The target is a VOC family protein from Pseudomonadota, shown here as what may be a single domain: MQQLEATKSGTPWLASRLLVPHLTVVDVVESKRFYQDAFGFELRFEDKPGAESQHVEMNYLGELILMFVPADVRGSDTRAPIDFIPPQQLTSYFYLYVDDVDQTFNNAIAAGGVGITEPYDSAWGDRFAIIVDPNGYHWGLAKSPKLSFE
The binder is a 74-residue helical miniprotein, and its starting sequence is: MKFTKEEIKKVAEKYFEPMMAAYLALELHRIFKSRNLSAEEIYEAYKNGGFFKSEEENEKFLKVLKELAEKEKQ

The site on the target combines two surfaces. One is a loop running from Pro81 to Pro87, which carries Ile82, Asp83, Ile85 and Pro86 and has Val26 close by. The other is a strand surface with Val114, Ile116, Val132 and His138, bordered by Gly112 and Gly115. Most of it is greasy, with one prominent negative charge at Asp83. In the starting model the binder's helix 2 does most of the work. Its Leu26 sits on Val114, its Tyr23 on Ile116 and Val132, and its Arg30 forms a salt bridge with Asp83. Helix 3 and the loop after it bring Tyr46 and Phe51 to the prolines. All of this is computed: a model supplies both the structures and the verdicts, and nothing here has been measured.

The first round makes K5Y + L26R. The pair is expected to hurt, and the baseline stays as it is. Lys5, on helix 1, makes only light contact with target Gly112, while Leu26 rests against Val114. The model cannot place the variant reliably, so its new contacts are unknown. A likely problem is the charged arginine on a greasy patch, though the two edits are not separated.

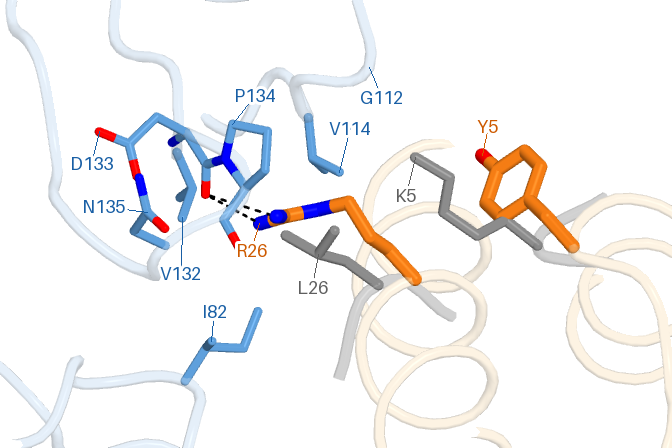
Close-up of K5Y + L26R near target residues Gly112, Val114 and Val132, with the old side chains gray, the new ones orange and the target's residues blue. These views use one predicted model apiece and draw its polar contacts as dashes; the text follows the consensus of the predictions, so the two can differ.

Next comes R30Y, alone, in the middle of helix 2. It performs on a par with the baseline in silico, and is not carried forward. Arg30 touches target Val26 and Ile82 and pairs its charge with Asp83. Tyr30 keeps both greasy contacts and exchanges the salt bridge for a hydrogen bond to Asp83, while the binder's Arg35 picks up a salt bridge to the same aspartate. That probably explains why so little changes.

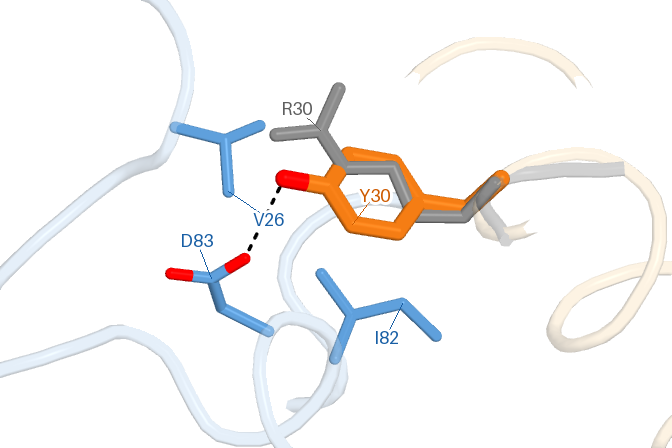
Close-up of R30Y beside target residues Val26, Ile82 and Asp83.

The third round combines A22V + E27Y + R30G + R35K, and underperforms the baseline in silico. Before the edits, Ala22 lightly touches Val114, Glu27 lies against Ile82 and Pro87, Arg30 holds Asp83, and Arg35 hydrogen-bonds to the backbone of Asp83 while covering Ile85. No reliable model of the variant's interface emerges. Glycine has no side chain with which to replace Arg30's contacts, which may contribute, but four simultaneous edits leave the blame unassigned.

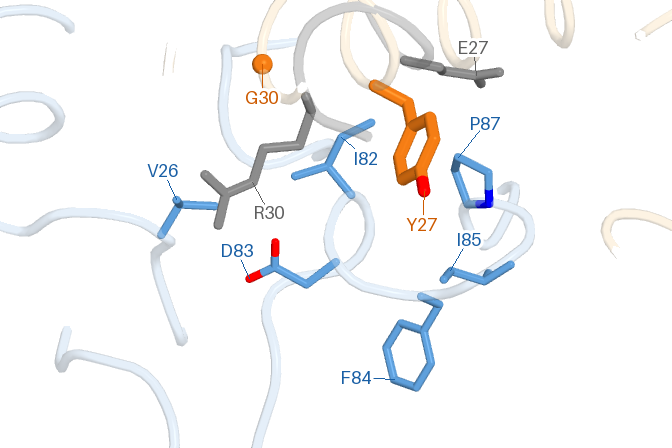
Close-up of E27Y and R30G near target residues Val26, Ile82, Asp83 and Pro87.

E27L + A45L follows, one edit on helix 2 and one on helix 3. It outperforms the baseline in silico, and both edits are carried forward. The direct contacts do not explain the gain: Leu27 touches Ile82 and Pro87 more lightly than Glu27 did, and Leu45 has no lasting contact where Ala45 met Ile85. The whole pose shifts, however. Lys5 now reaches Val114, Lys9 hydrogen-bonds to the backbone of Gly115, and Met19 moves from Thr117 and Glu118 to His138, while Tyr23 leaves Ile116. Removing a negative charge from a greasy neighborhood may help, but the edits are not tested apart.

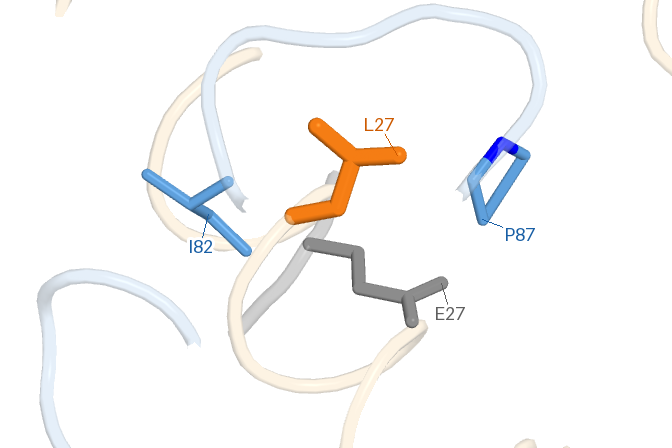
Close-up of E27L beside target residues Ile82 and Pro87.

On this new baseline, the next round tries M19L + L27Y + R30I + R35Y. It is expected to hurt badly, and the baseline stands. Met19 contacts Ile116 and His138, Leu27 grazes Ile82 and Pro87, and Arg30 touches Val26 and pairs with Asp83; Arg35 has no lasting contact in this pose. The variant's interface cannot be modelled with confidence. Isoleucine cannot answer Asp83's charge, a plausible part of the loss, but the other three edits may share in it.

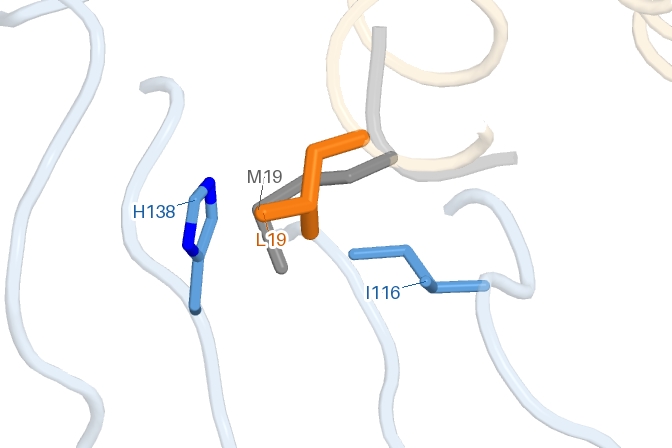
Close-up of M19L near target residues Ile116 and His138.

Then a single edit, S34T, near the end of helix 2. It outperforms the baseline by a wide margin in silico, and is carried forward. Ser34 makes no lasting contact and Thr34 only brushes Asp83, so the local change looks too small to account for the result. The pose shifts again: Met19 reaches Gly115 and Glu118 and gives up His138, Tyr23 returns to Ile116, and the contacts of Lys5 with Val114 and Lys9 with Gly115 disappear. The benefit may come through this rearrangement, but the contacts do not settle why.

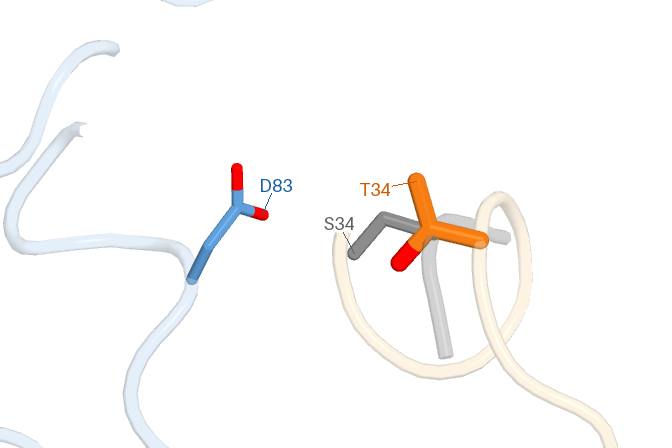
Close-up of S34T near target residue Asp83, with the old binder laid onto the new pose.

K5Y now returns on its own. It is expected to hurt badly, and is dropped. Lys5 only lightly touches Gly112 beforehand, and the model finds no dependable placement for Tyr5. Tyrosine is bulkier and lacks lysine's positive charge, either of which might matter; such a slight contact does not explain so large a loss.

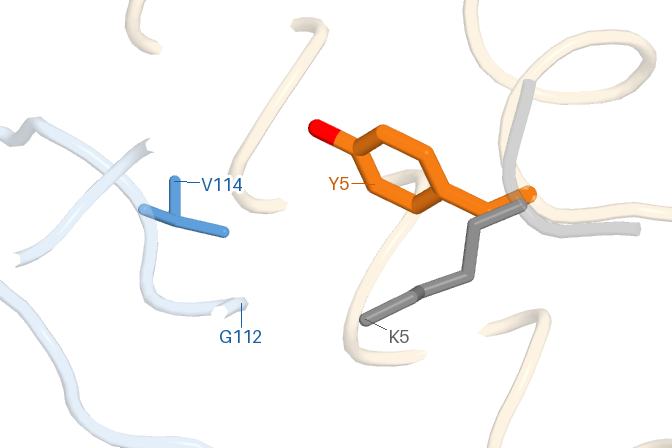
Close-up of K5Y near target residues Gly112 and Val114.

In the next round the edits are L27V + R35Y. Together they underperform the baseline by a wide margin in silico, so neither is kept. Val27 trades Leu27's contact with Pro87 for one with Ile82. Arg35, which in this baseline hydrogen-bonds to the backbone of Asp83 and covers Ile85, gives way to a Tyr35 with no lasting contact. The pose also moves: Lys5 regains Val114, Lys9 regains its hydrogen bond to Gly115 and Met20 meets Pro87, but Met19 loses Gly115 and Glu118, and Tyr23 loses Ile116. The lost anchoring at position 35 is a reasonable suspect, not a proven one.

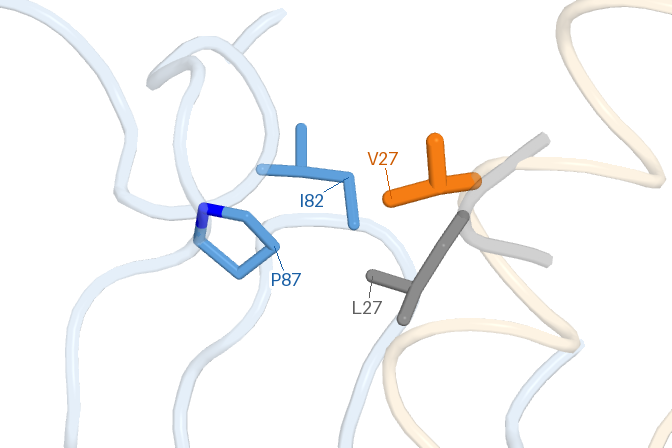
Close-up of L27V beside target residues Ile82 and Pro87.

K5N + L45F is the following pair. It, too, is expected to hurt badly, and the baseline holds. Lys5 still only grazes Gly112, while Leu45 now sits on Ile85. Neither replacement can be placed reliably. Asparagine is shorter than lysine and uncharged, and phenylalanine is bulkier than leucine, so either could disturb the fit.

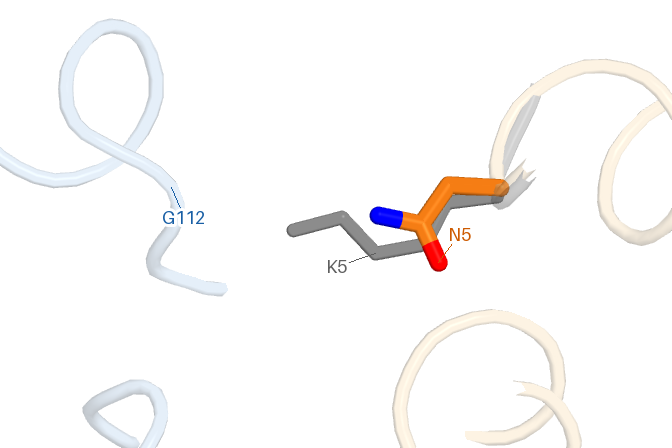
Close-up of K5N near target residue Gly112, with the variant laid onto the earlier design's pose.

L26V is a subtle edit at the center of helix 2. It underperforms by a wide margin in silico, and Leu26 stays. The contacts would not suggest this: Val26 keeps Ile82 and Val114 and adds Val132, and neighboring Leu27 gains Ile82. Valine is smaller and may fill the greasy patch less completely, but the listed contacts do not show it.

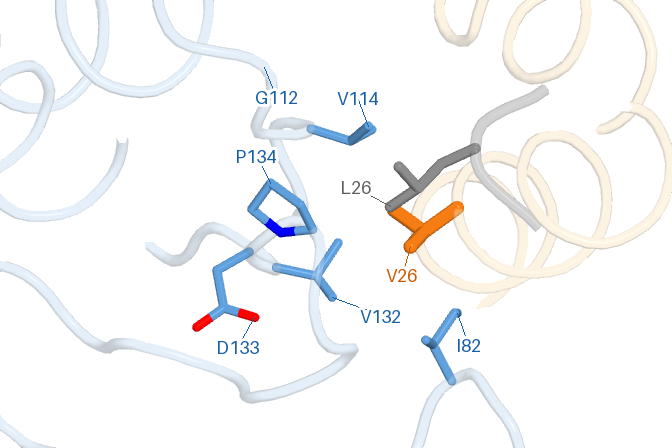
Close-up of L26V near target residues Ile82, Val114 and Val132.

Two glutamines come next, L27Q + R30Q. The pair is expected to hurt, and the baseline is unchanged. Gln27 keeps its contact with Pro87. Gln30 keeps Ile82 but loses Val26, and a hydrogen bond to Asp83 replaces the salt bridge. Leu26 gains Pro134. Since Tyr30 matched the arginine earlier with a hydrogen bond of its own, the missing charge need not be the whole story; placing polar Gln27 against a proline may also cost something.

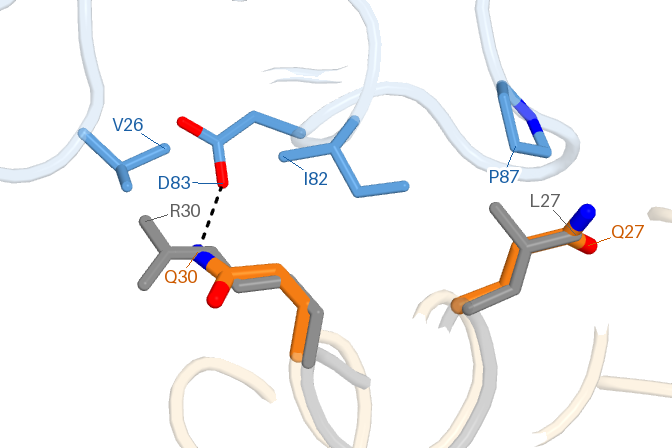
Close-up of L27Q and R30Q near target residues Val26, Ile82, Asp83 and Pro87.

The next round brings F3L + E17G + M19S + L27Y. It outperforms the baseline in silico, and all four edits are carried forward. Positions 3 and 17 have no lasting contact before or after. Ser19 gives up Met19's contacts with Gly115 and Glu118 but stays on Ile116 and adds a hydrogen bond to its backbone. Tyr27 keeps Pro87, adds Pro81 and Ile82, and hydrogen-bonds to the backbone of Pro81. Tyr23 also gains Pro87 and His138, and Leu26 gains Val132. The new polar and aromatic contacts are a likely source of the gain, though it belongs to the set.

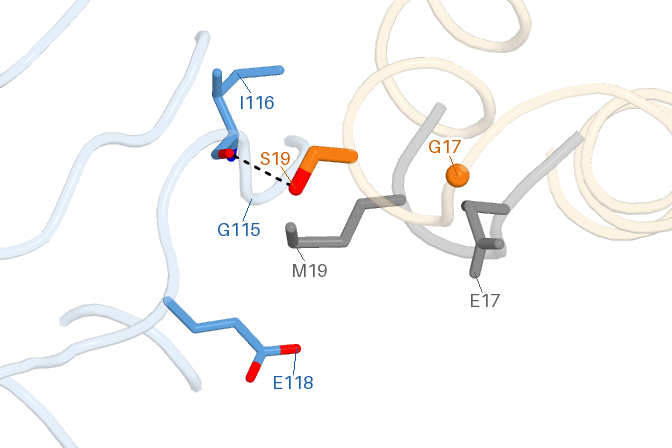
Close-up of E17G and M19S near target residues Gly115, Ile116 and Glu118.

Y46R changes helix 3 alone. It is expected to hurt badly, and is not kept. Tyr46 covers Ile85, Pro86 and Pro87, and the arginine cannot be placed with confidence. An aromatic ring suits a surface of prolines and isoleucine, whereas a charged side chain probably finds little there to reward it.

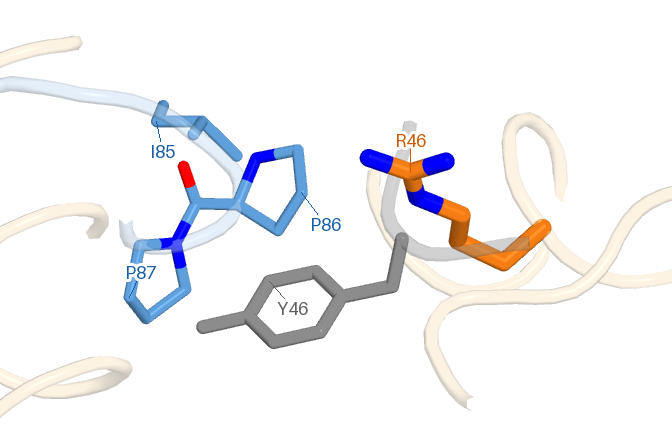
Close-up of Y46R near target residues Ile85, Pro86 and Pro87, with the variant laid onto the earlier design's pose.

The following round makes Y27F + R30I + L45F + F51W. It underperforms by a wide margin in silico, leaving the baseline alone. At stake are Tyr27's hydrogen bond to Pro81, Arg30's salt bridge to Asp83, Leu45's contact with Ile85 and Phe51's with Pro86 and Pro87. The variant's interface is not reliably modelled. Phenylalanine lacks tyrosine's hydroxyl and isoleucine lacks any charge, so lost polar contacts are a fair guess, with no edit singled out.

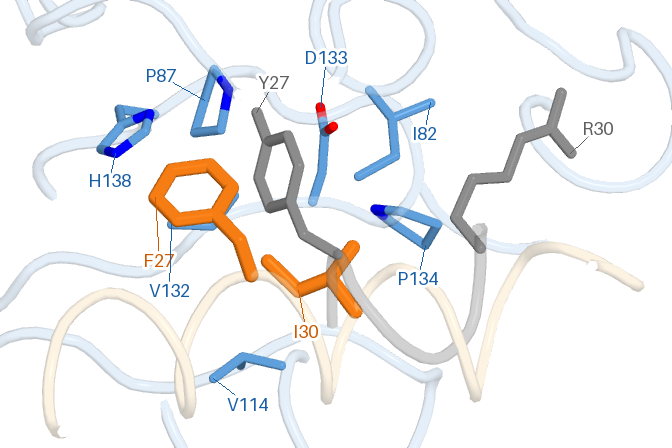
Close-up of Y27F and R30I near target residues Ile82, Pro87, Val132 and His138.

R30M tests the arginine position by itself. It is expected to hurt badly, and Arg30 remains. Arg30 still touches Val26 and Ile82 and pairs with Asp83; Met30 has no dependable placement. Methionine could suit the greasy neighbors but can neither pair with the aspartate's charge nor hydrogen-bond to it as tyrosine does, which probably explains the loss.

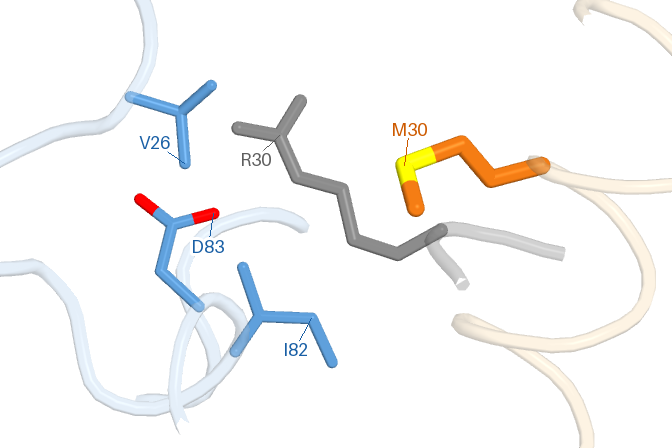
Close-up of R30M beside target residues Val26, Ile82 and Asp83.

S19N + Y27L + R30Y + E72S is next. The set underperforms the baseline in silico, and none of it is kept. Asn19 reproduces Ser19's contacts with Ile116, and Tyr30 again holds Val26, Ile82 and Asp83, with a hydrogen bond in place of the salt bridge. Position 72 touches nothing in either version. Leu27 keeps only Pro87, losing Pro81 and Ile82 as well as the hydrogen bond, while Ala22 loses Val114 and Tyr23 loses Pro87. The clearest loss is at position 27, a likely but unisolated cause.

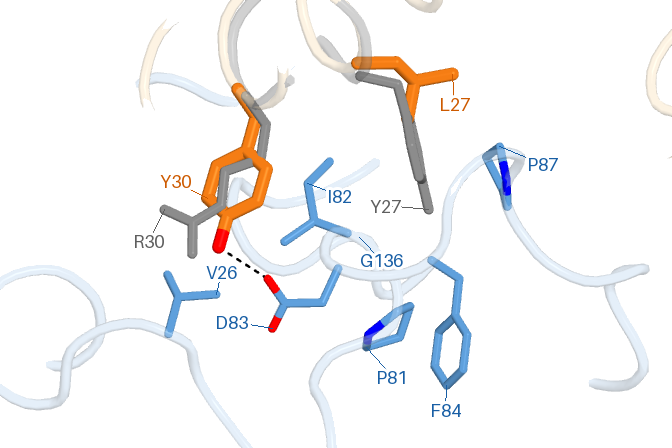
Close-up of Y27L and R30Y near target residues Val26, Pro81, Ile82, Asp83 and Pro87.

Another four-part round makes T34Q + L37E + L45I + Y46R. It is expected to hurt badly, and the baseline stands. Gln34 and Glu37 lose the light touches that Thr34 and Leu37 make on Asp83 and Ile85, Ile45 loses Ile85, and Arg46 retains only a faint contact with Ile85, without the prolines. The pose shifts: Lys9 bonds to the backbone of Gly115, Met20 meets Pro87 and Tyr23 meets Ile82, but Ser19 loses its hydrogen bond and Tyr23 loses Val132 and His138. Y46R also fails alone, so it probably contributes here.

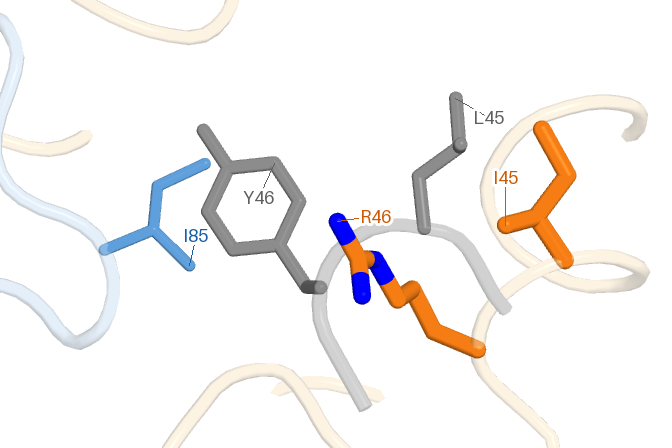
Close-up of L45I and Y46R near target residue Ile85, with the old binder laid onto the new pose.

Y23L replaces an aromatic residue on helix 2. It underperforms by a wide margin in silico, and Tyr23 is retained. Leu23 keeps Pro87 and His138 but exchanges Val132 for Gln89. Farther off, Leu45 loses Ile85, and Tyr46 loses Pro86 and Pro87. Leucine lacks the aromatic ring, which may weaken the fit here, though that does not explain the distant losses.

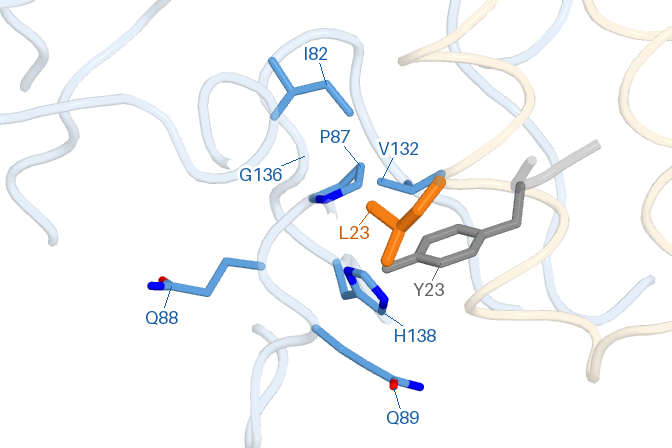
Close-up of Y23L near target residues Pro87, Gln89, Val132 and His138.

The best design overall is therefore the baseline set by F3L + E17G + M19S + L27Y, which also carries A45L and S34T; position 27 has gone from Glu to Leu to Tyr. It is predicted to be far better than the start, with a confidently modelled interface: MKLTKEEIKKVAEKYFGPSMAAYLALYLHRIFKTRNLSAEEIYELYKNGGFFKSEEENEKFLKVLKELAEKEKQ

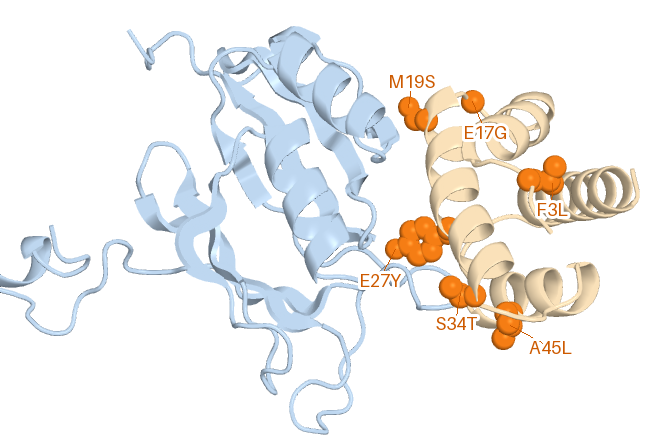
The whole final complex, with the target pale blue, the binder pale orange and the side chains that differ from the start shown as orange spheres.

What the predictions favor for this target is a greasy, partly aromatic helix face with a few well-placed polar groups. At the strands, Leu26 covers Val114, Val132 and Ile82, and even valine is expected to hurt there. Tyr23 should stay aromatic, since leucine loses heavily. Ser19 adds a hydrogen bond to Ile116's backbone; asparagine makes the same contacts, but its own effect is unknown.

Asp83 wants a partner at position 30. Arginine is the safe choice and methionine a poor one. Tyrosine matched arginine in the starting design, but its later appearance came within a losing set. Arg35 also holds this loop, and every set that replaces it loses, though it is never tested alone.

On the proline side, Tyr46 should remain aromatic and uncharged, because arginine is expected to hurt badly. Tyr27 makes the fullest contacts seen at its position, yet tyrosine there appears in losing sets as well as the winning one, so its value seems to depend on its surroundings. Leu45 and Phe51 fit the greasy loop, but their replacements were tried only in company. Lys5, which in the final model hydrogen-bonds to Gly112's backbone and touches Val114, is best left alone: tyrosine loses clearly there. Thr34 is worth keeping despite its faint contact.

The main things to avoid are charge on the greasy patches, an uncharged, purely greasy side chain facing Asp83, and the assumption that a conservative swap is harmless. Preserved contacts do not guarantee a preserved prediction, as L26V shows.